The target was ribosomal-protein-L7p-serine acetyltransferase from Methanosarcina.

Target sequence: MNGEAVGSIALFIKNDVYCRSAEIAYWLGEPFWGRGIMSEAIKQLCQTAFEQYDIVRIFAEPYAHNFGSRKALEKAGFVLEGIMKKGIYKNGNYFDYCMYALIK

Starting minibinder sequence: GKLSALVEELNGDLRLYVVEDGEPVDKLVIKNPSSVEVEKDGDKLIFRFVRTKDGKKYEVEEVFVRSSLASSYWRWSIERQIN

Folding the sequences together gives this model.
Amino acid sequence: MNGEAVGSIALFIKNDVYCRSAEIAYWLGEPFWGRGIMSEAIKQLCQTAFEQYDIVRIFAEPYAHNFGSRKALEKAGFVLEGIMKKGIYKNGNYFDYCMYALIK
Amino acid sequence: GKLSALVEELNGDLRLYVVEDGEPVDKLVIKNPSSVEVEKDGDKLIFRFVRTKDGKKYEVEEVFVRSSLASSYWRWSIERQIN
Repeated sequence: MNGEAVGSIALFIKNDVYCRSAEIAYWLGEPFWGRGIMSEAIKQLCQTAFEQYDIVRIFAEPYAHNFGSRKALEKAGFVLEGIMKKGIYKNGNYFDYCMYALIK
Repeated sequence: GKLSALVEELNGDLRLYVVEDGEPVDKLVIKNPSSVEVEKDGDKLIFRFVRTKDGKKYEVEEVFVRSSLASSYWRWSIERQIN
């Protein structure tokens, strides 16, 4: 009961020519949606990652229609760099996705 | 509650239990780890290990950190391929 996880964030440091970049992926439990919780957690992880690892760029690729995720990134200081039209094919459907980045 | 770790090795796998106030609140299972370090840094409980997936090795840091909201915790991970 106590100590329940509110959500999870994963940061994947890239390799080769992208080794100074990291991608984040995250999710938040539904009871915690809409409270600014995810945005604060993203900020904290990104600050820690910039301090502890030799990276200068953190990016995320939410679906363009995932407005909750997009708002959380924007509040965390991420800037929209572009929308990739029909970049995702899933279950017979095409979806647009965004490239958001936070630069050190 | 403070977070602490309980580590259990079972059949070459590592089970990492996150404990709060004497009660397990989360578990992470690491298949065939090559090294495991546990560190407590303030309000963070940090597990560092190497795992192998599809012939590639990854340096992984799993962090459990107390959330100021709802007496909960965040789980975050940082992963980097090293071969």

All structures and binding effects described here were computed, and none was measured.

The first variant, Tyr73His+Trp76Val, raised the predicted affinity over the starting design. Both positions lay in the binder's C-terminal strand, which paired with a target strand. His73 lost the tyrosine's backbone hydrogen bond to target Glu4 but bonded to the backbone of Gly3. Val76 kept the tryptophan's contact with target Leu45 while giving up Ile9 and Gln44. The contacts did not clearly explain the gain. Both replacements were carried forward.

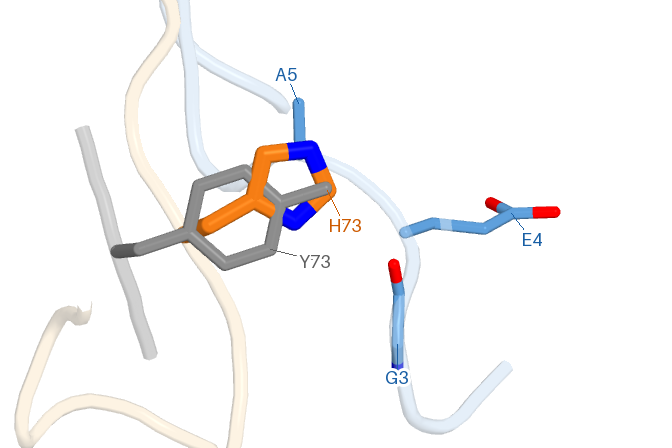
Tyr73His beside target Gly3, Glu4 and Ala5, with the old side chain gray, the new one orange and target residues blue. In every panel, a dashed line is a polar contact in that particular model; the text goes by what most predictions agree on, which may be fewer bonds.

With Glu61Arg+Glu79Lys, the modelled complex seemed about as tightly bound as the best design so far. Arg61 formed a hydrogen bond to target Tyr53, which the glutamate had only grazed. Lys79 preserved the backbone bonds to target Leu11 and Ile13 and the packing against Phe12, suggesting that these contacts tolerated either charge. Neither replacement was kept.

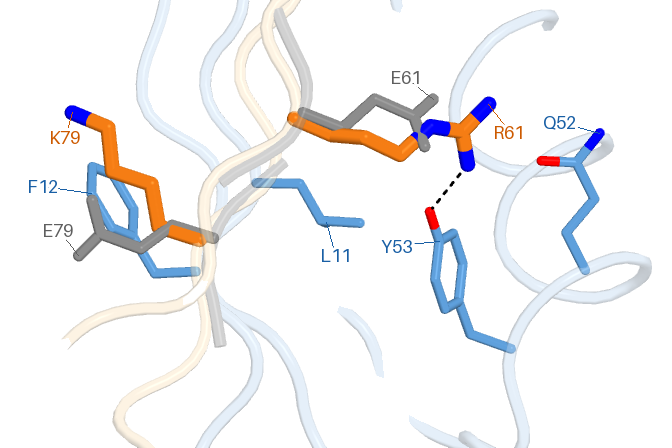
Glu61Arg+Glu79Lys with target Leu11, Phe12, Gln52 and Tyr53.

For Glu61Tyr+Ala70Asn+Ile78Leu+Glu79Arg, predicted affinity went down, and the variant was discarded. No reliable bound structure emerged. The binder's Ile78 had rested against target Leu11 and Tyr53, and leucine favors strands less than isoleucine does, but any of the replacements could have been responsible.

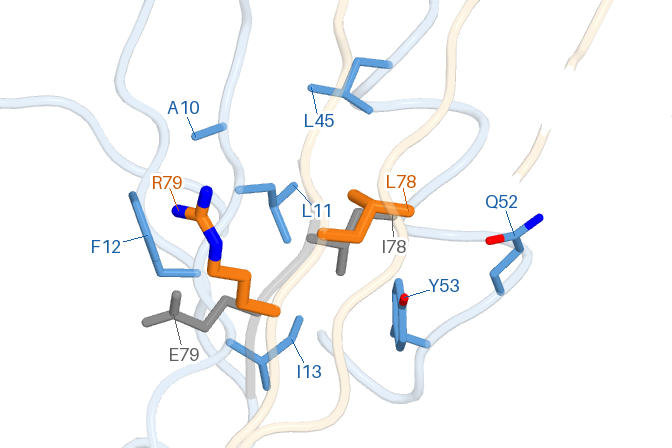
Ile78Leu+Glu79Arg with target Leu11, Phe12, Ile13, Leu45 and Tyr53.

The Pro24Arg+Trp74Ile variant was predicted to bind more strongly than the best design so far, and took its place. Ile74 made only glancing contacts where tryptophan had packed against target Val6, Gly7, Leu28, Ile37, Met38 and Ala41, and Arg24 merely brushed target Gly3. However, new backbone hydrogen bonds joined binder Val25 to target Glu4 and binder Leu69 to target Arg35. Removing a bulky ring, or a proline from a strand, may have let the chains settle together better.

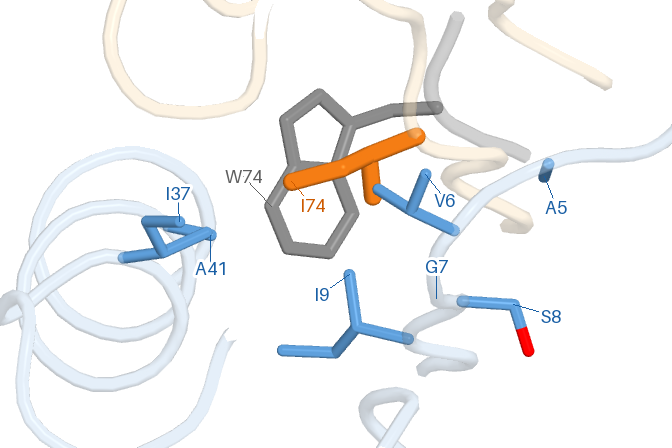
Trp74Ile among target Val6, Gly7, Ile37 and Ala41.

Ser72Asp+Ser77Thr lowered the computed affinity relative to the best design so far and was set aside. Asp72, in a binder loop, pressed on target Val6 more than serine had, while Thr77 retained the backbone bonds to target Ile9 and Leu11 and lay against Ala10. The loss of the bond between binder Leu69 and target Arg35 may have outweighed this packing.

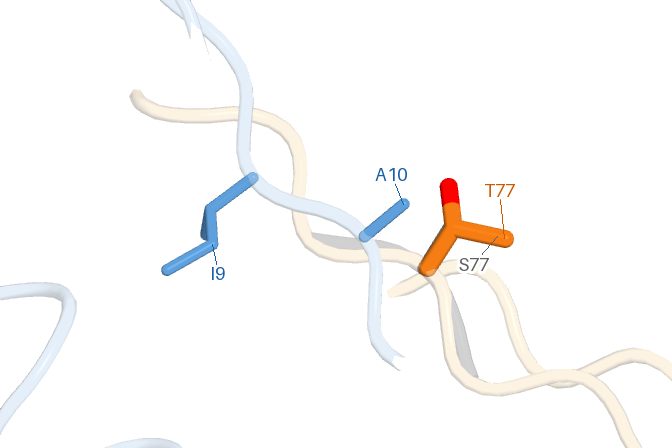
Ser77Thr beside target Ile9 and Ala10.

With Ser67Ile+Ser72Asp, the complex was predicted to be far more loosely bound, and the pair was dropped. Both loop serines had touched the target lightly, Ser67 at Ile37 and Ser72 at Glu4 and Val6. The variant could not be placed with confidence, so no new contacts were available to explain the decline.

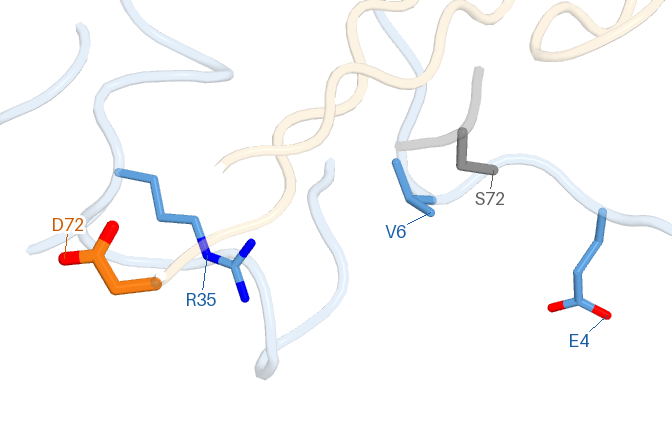
Ser72Asp laid onto the earlier design's pose, near target Glu4, Val6 and Arg35.

For Val25His+Arg75Gln, predicted affinity fell, and neither replacement was retained. Gln75 reproduced the arginine's backbone bonds to target Gly7 and Ile9 and its contact with Ser8. His25, however, lost the valine's backbone bond to target Glu4 and only skimmed Met1. The bond to target Arg35 also disappeared, so the cost plausibly arose outside the main paired strand.

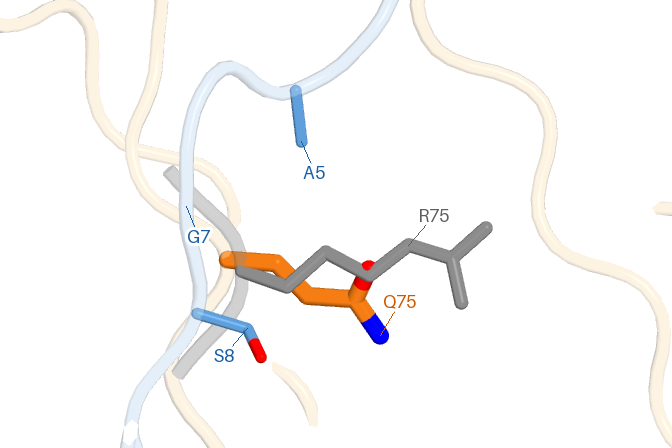
Arg75Gln with target Ala5, Gly7 and Ser8.

The Ile74Thr+Ser77Val variant was a much weaker predicted binder than the best design so far and was rejected. Val77 maintained the strand pairing and packed against target Ala10. Thr74 lost the isoleucine's light contacts with target Ala5, Ser8 and Ile37, and the bond to target Arg35 was again absent. A polar hydroxyl may have suited this largely nonpolar site poorly, although its effect was not isolated.

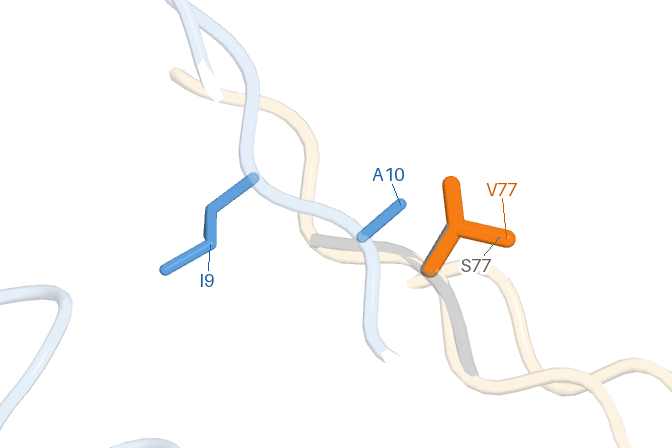
Ser77Val beside target Ile9 and Ala10.

Leu69Ser+His73Tyr reduced the expected affinity and was not adopted. Ser69 lacked the leucine's backbone bond to target Arg35 and scarcely reached Ile37, against which leucine had packed. The restored Tyr73 held the backbone bond to target Val6 but not the histidine's packing against Glu4 and Ala5. Either loss could have accounted for the result.

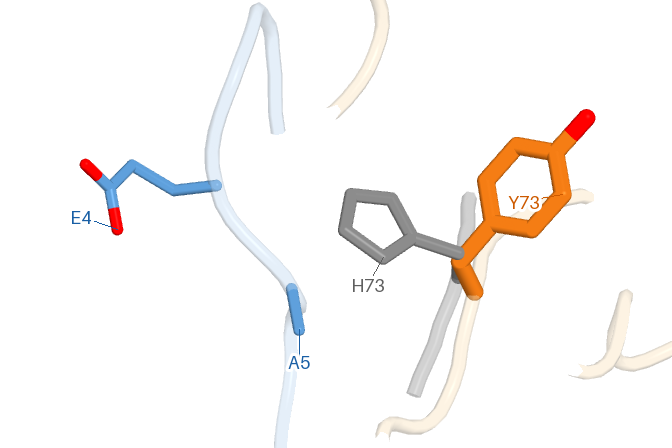
His73Tyr next to target Glu4 and Ala5.

With Arg75Leu+Glu79Trp, the modelled complex seemed more loosely bound, and the best design so far stood. Both residues kept their backbone bonds, Leu75 added contact with target Ala5, and Trp79 lay against target Phe12 as glutamate had. Elsewhere, the hydrogen bonds to target Glu4 and Arg35 were lost, and the added hydrophobic surface apparently did not compensate.

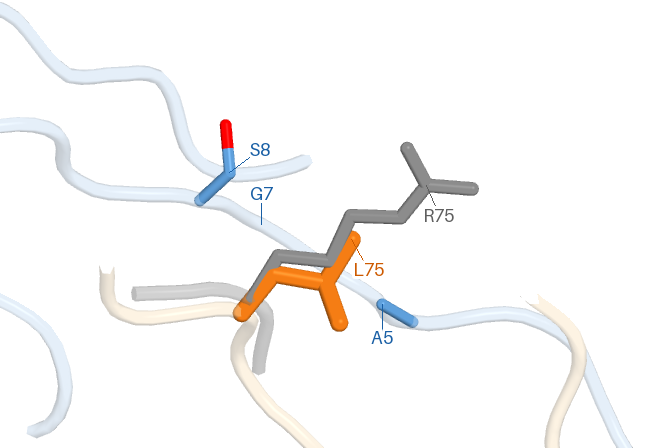
Arg75Leu with target Ala5, Gly7 and Ser8.

For Glu79Phe+Arg80Lys, computed affinity went down, and the pair was left behind. Phe79 and Lys80 met the same target residues as their predecessors, packing against Phe12 and Ile13 respectively. Other binder residues gained hydrogen bonds to target Tyr53 and Glu4 while the one to Arg35 vanished, a mixed exchange that offered no clear explanation.

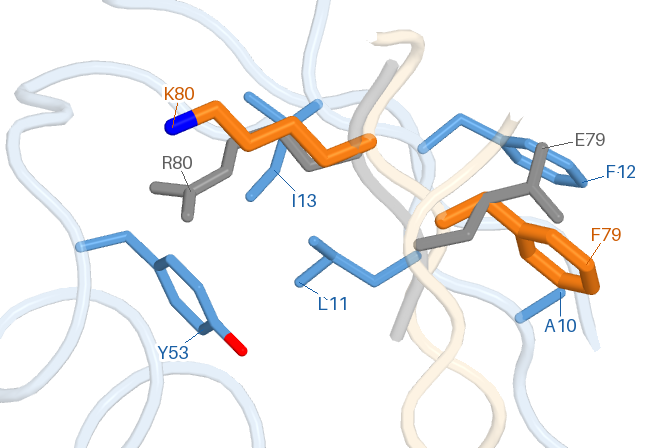
Glu79Phe+Arg80Lys with target Leu11, Phe12, Ile13 and Tyr53.

The Val25Asn+Ala70Ile variant was predicted to bind far more weakly than the best design so far and was discarded. Its position on the target was uncertain. Binder Val25 had bonded to the backbone of target Glu4, and Ala70 had sat against target Phe32. Asparagine might have destabilized its strand, or isoleucine might have crowded the target's aromatic ring.

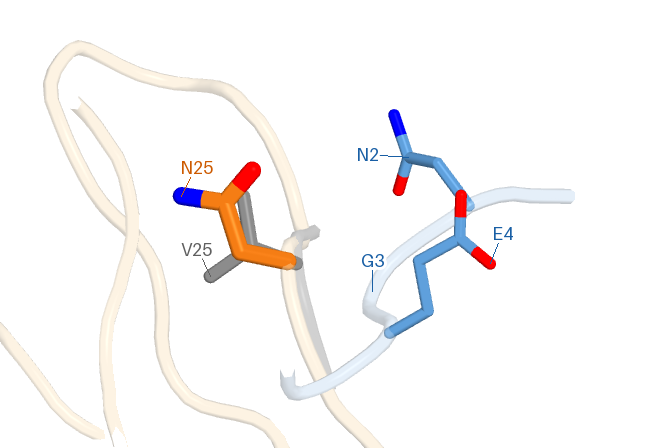
Val25Asn near target Asn2, Gly3 and Glu4.

Pro33Ala+Ser67Ile+Ala70Lys+Ser77Thr raised the predicted affinity and became the best design so far. The binder loop regrouped around target Phe32: Lys70 touched it less than alanine had, but Ile67, Leu69 and Ser72 now all packed against it. Leu69 left target Ile37 and exchanged its hydrogen bond to Arg35 for packing. Thr77 met target Ala10, while position 33 still made no stable contact. Better burial of Phe32 was a plausible cause, though Ser67Ile and Ser77Thr had each appeared in a losing combination.

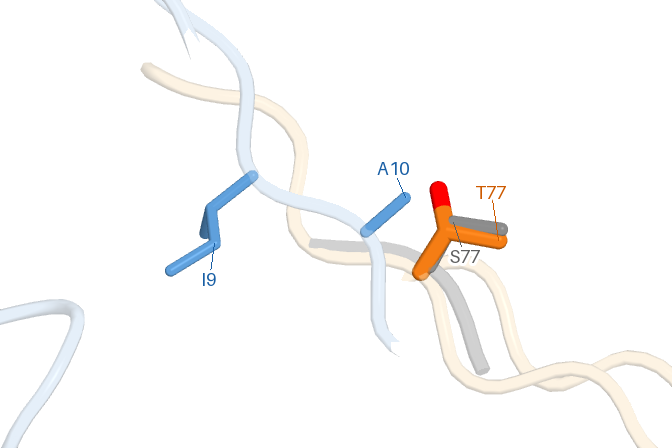
Ser77Thr with target Ile9 and Ala10.

With Asp26Glu+Arg75Asn, the computed complex seemed less tightly bound, and neither replacement was kept. Asn75 preserved the backbone bonds to target Gly7 and Ile9 but lost the arginine's packing against Ala5, perhaps because it was too short. Glu26 grazed only target Gly3, whereas aspartate had also brushed Glu4 and Ala5.

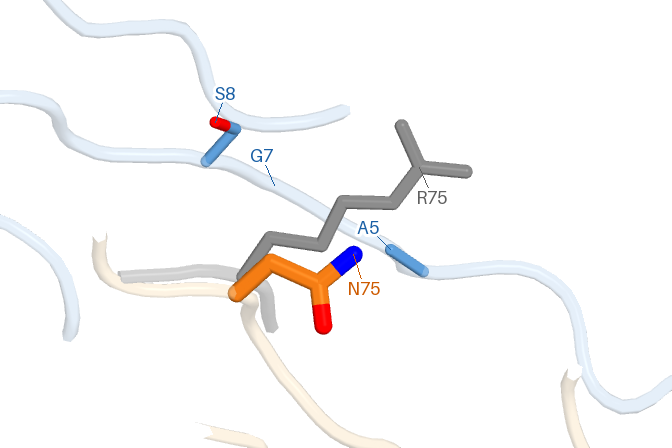
Arg75Asn with target Ala5, Gly7 and Ser8.

For Leu69Ser+Ser72Asp, predicted affinity went up, and both replacements were carried forward. Ser69 gave up the leucine's contacts with target Phe32 and Arg35, while Asp72 packed against target Val6 and Phe32 as serine had. Binder Ile67 gained packing with target Ile37, and binder Gln81 with target Asn15. Both replacements had earlier appeared in losing variants. With the loop rearranged and the Arg35 hydrogen bond already gone, Ile67 may have made the leucine dispensable.

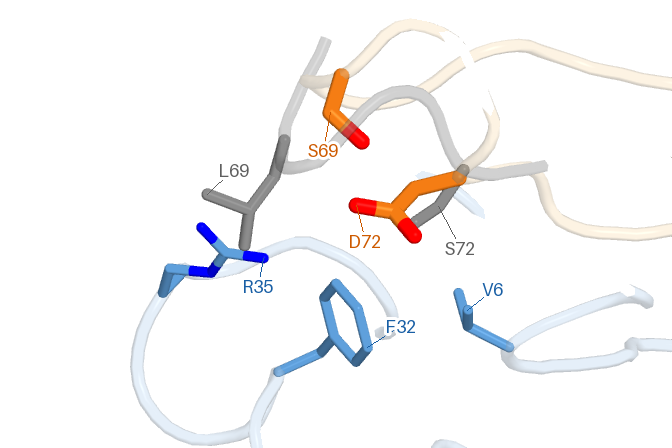
Leu69Ser+Ser72Asp with target Val6, Phe32 and Arg35.

The Val19Tyr+Glu61Leu variant was a far weaker predicted binder than the best design so far and was rejected. Neither original strand residue had steadily contacted the target, and no dependable complex was obtained. The contacts therefore gave no explanation, although the binder's own fold may have been disturbed.

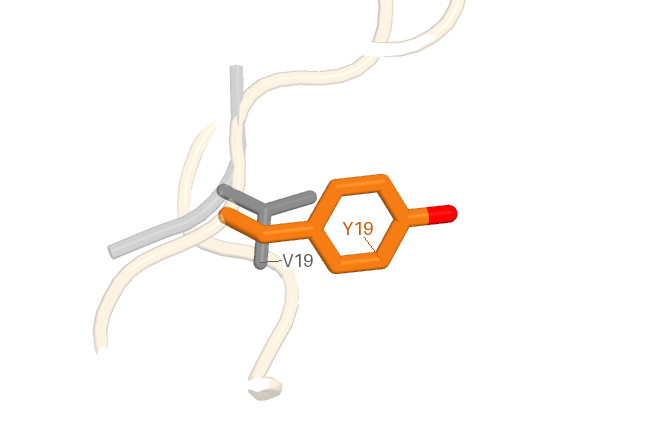
Val19Tyr laid onto the earlier design's pose, with no target residue close enough to be drawn.

The best design overall carried Pro24Arg+Pro33Ala+Ser67Ile+Leu69Ser+Ala70Lys+Ser72Asp+Tyr73His+Trp74Ile+Trp76Val+Ser77Thr. It was predicted to bind far better than the starting design, with a confidently modelled interface.

Final sequence: GKLSALVEELNGDLRLYVVEDGERVDKLVIKNASSVEVEKDGDKLIFRFVRTKDGKKYEVEEVFVRISSKSDHIRVTIERQIN

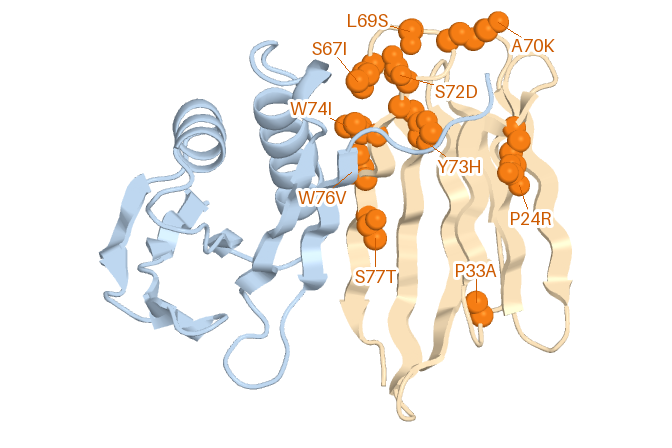
The final complex, with the target pale blue, the binder pale orange and side chains that differ from the start as orange spheres.

The predictions favored a binder whose strand at positions 73 to 81 paired with the target, through backbone bonds from His73, Arg75, Thr77 and Glu79 to target Val6, Gly7, Ile9, Leu11 and Ile13. Between these, they favored branched hydrophobic side chains: Ile74 against target Gly7, Val76 against Ile9 and Leu45, and Ile78 against Leu11, Leu45 and Tyr53. Neither starting tryptophan in this strand was required. At its end, the long Arg80 lay against target Ile13 and Tyr53, and the polar Gln81 bonded to Asn15. In the binder loop, a hydrophobic Ile67 covered target Phe32 and Ile37, with a short side chain at 72 beside Val6 and Phe32.

The predictions disfavored variants that put a polar residue at binder position 74, replaced Val25 or Arg75, or made position 79 aromatic. Because replacements always came in combination, these preferences remained inferences, and those in the loop appeared especially dependent on the surrounding sequence.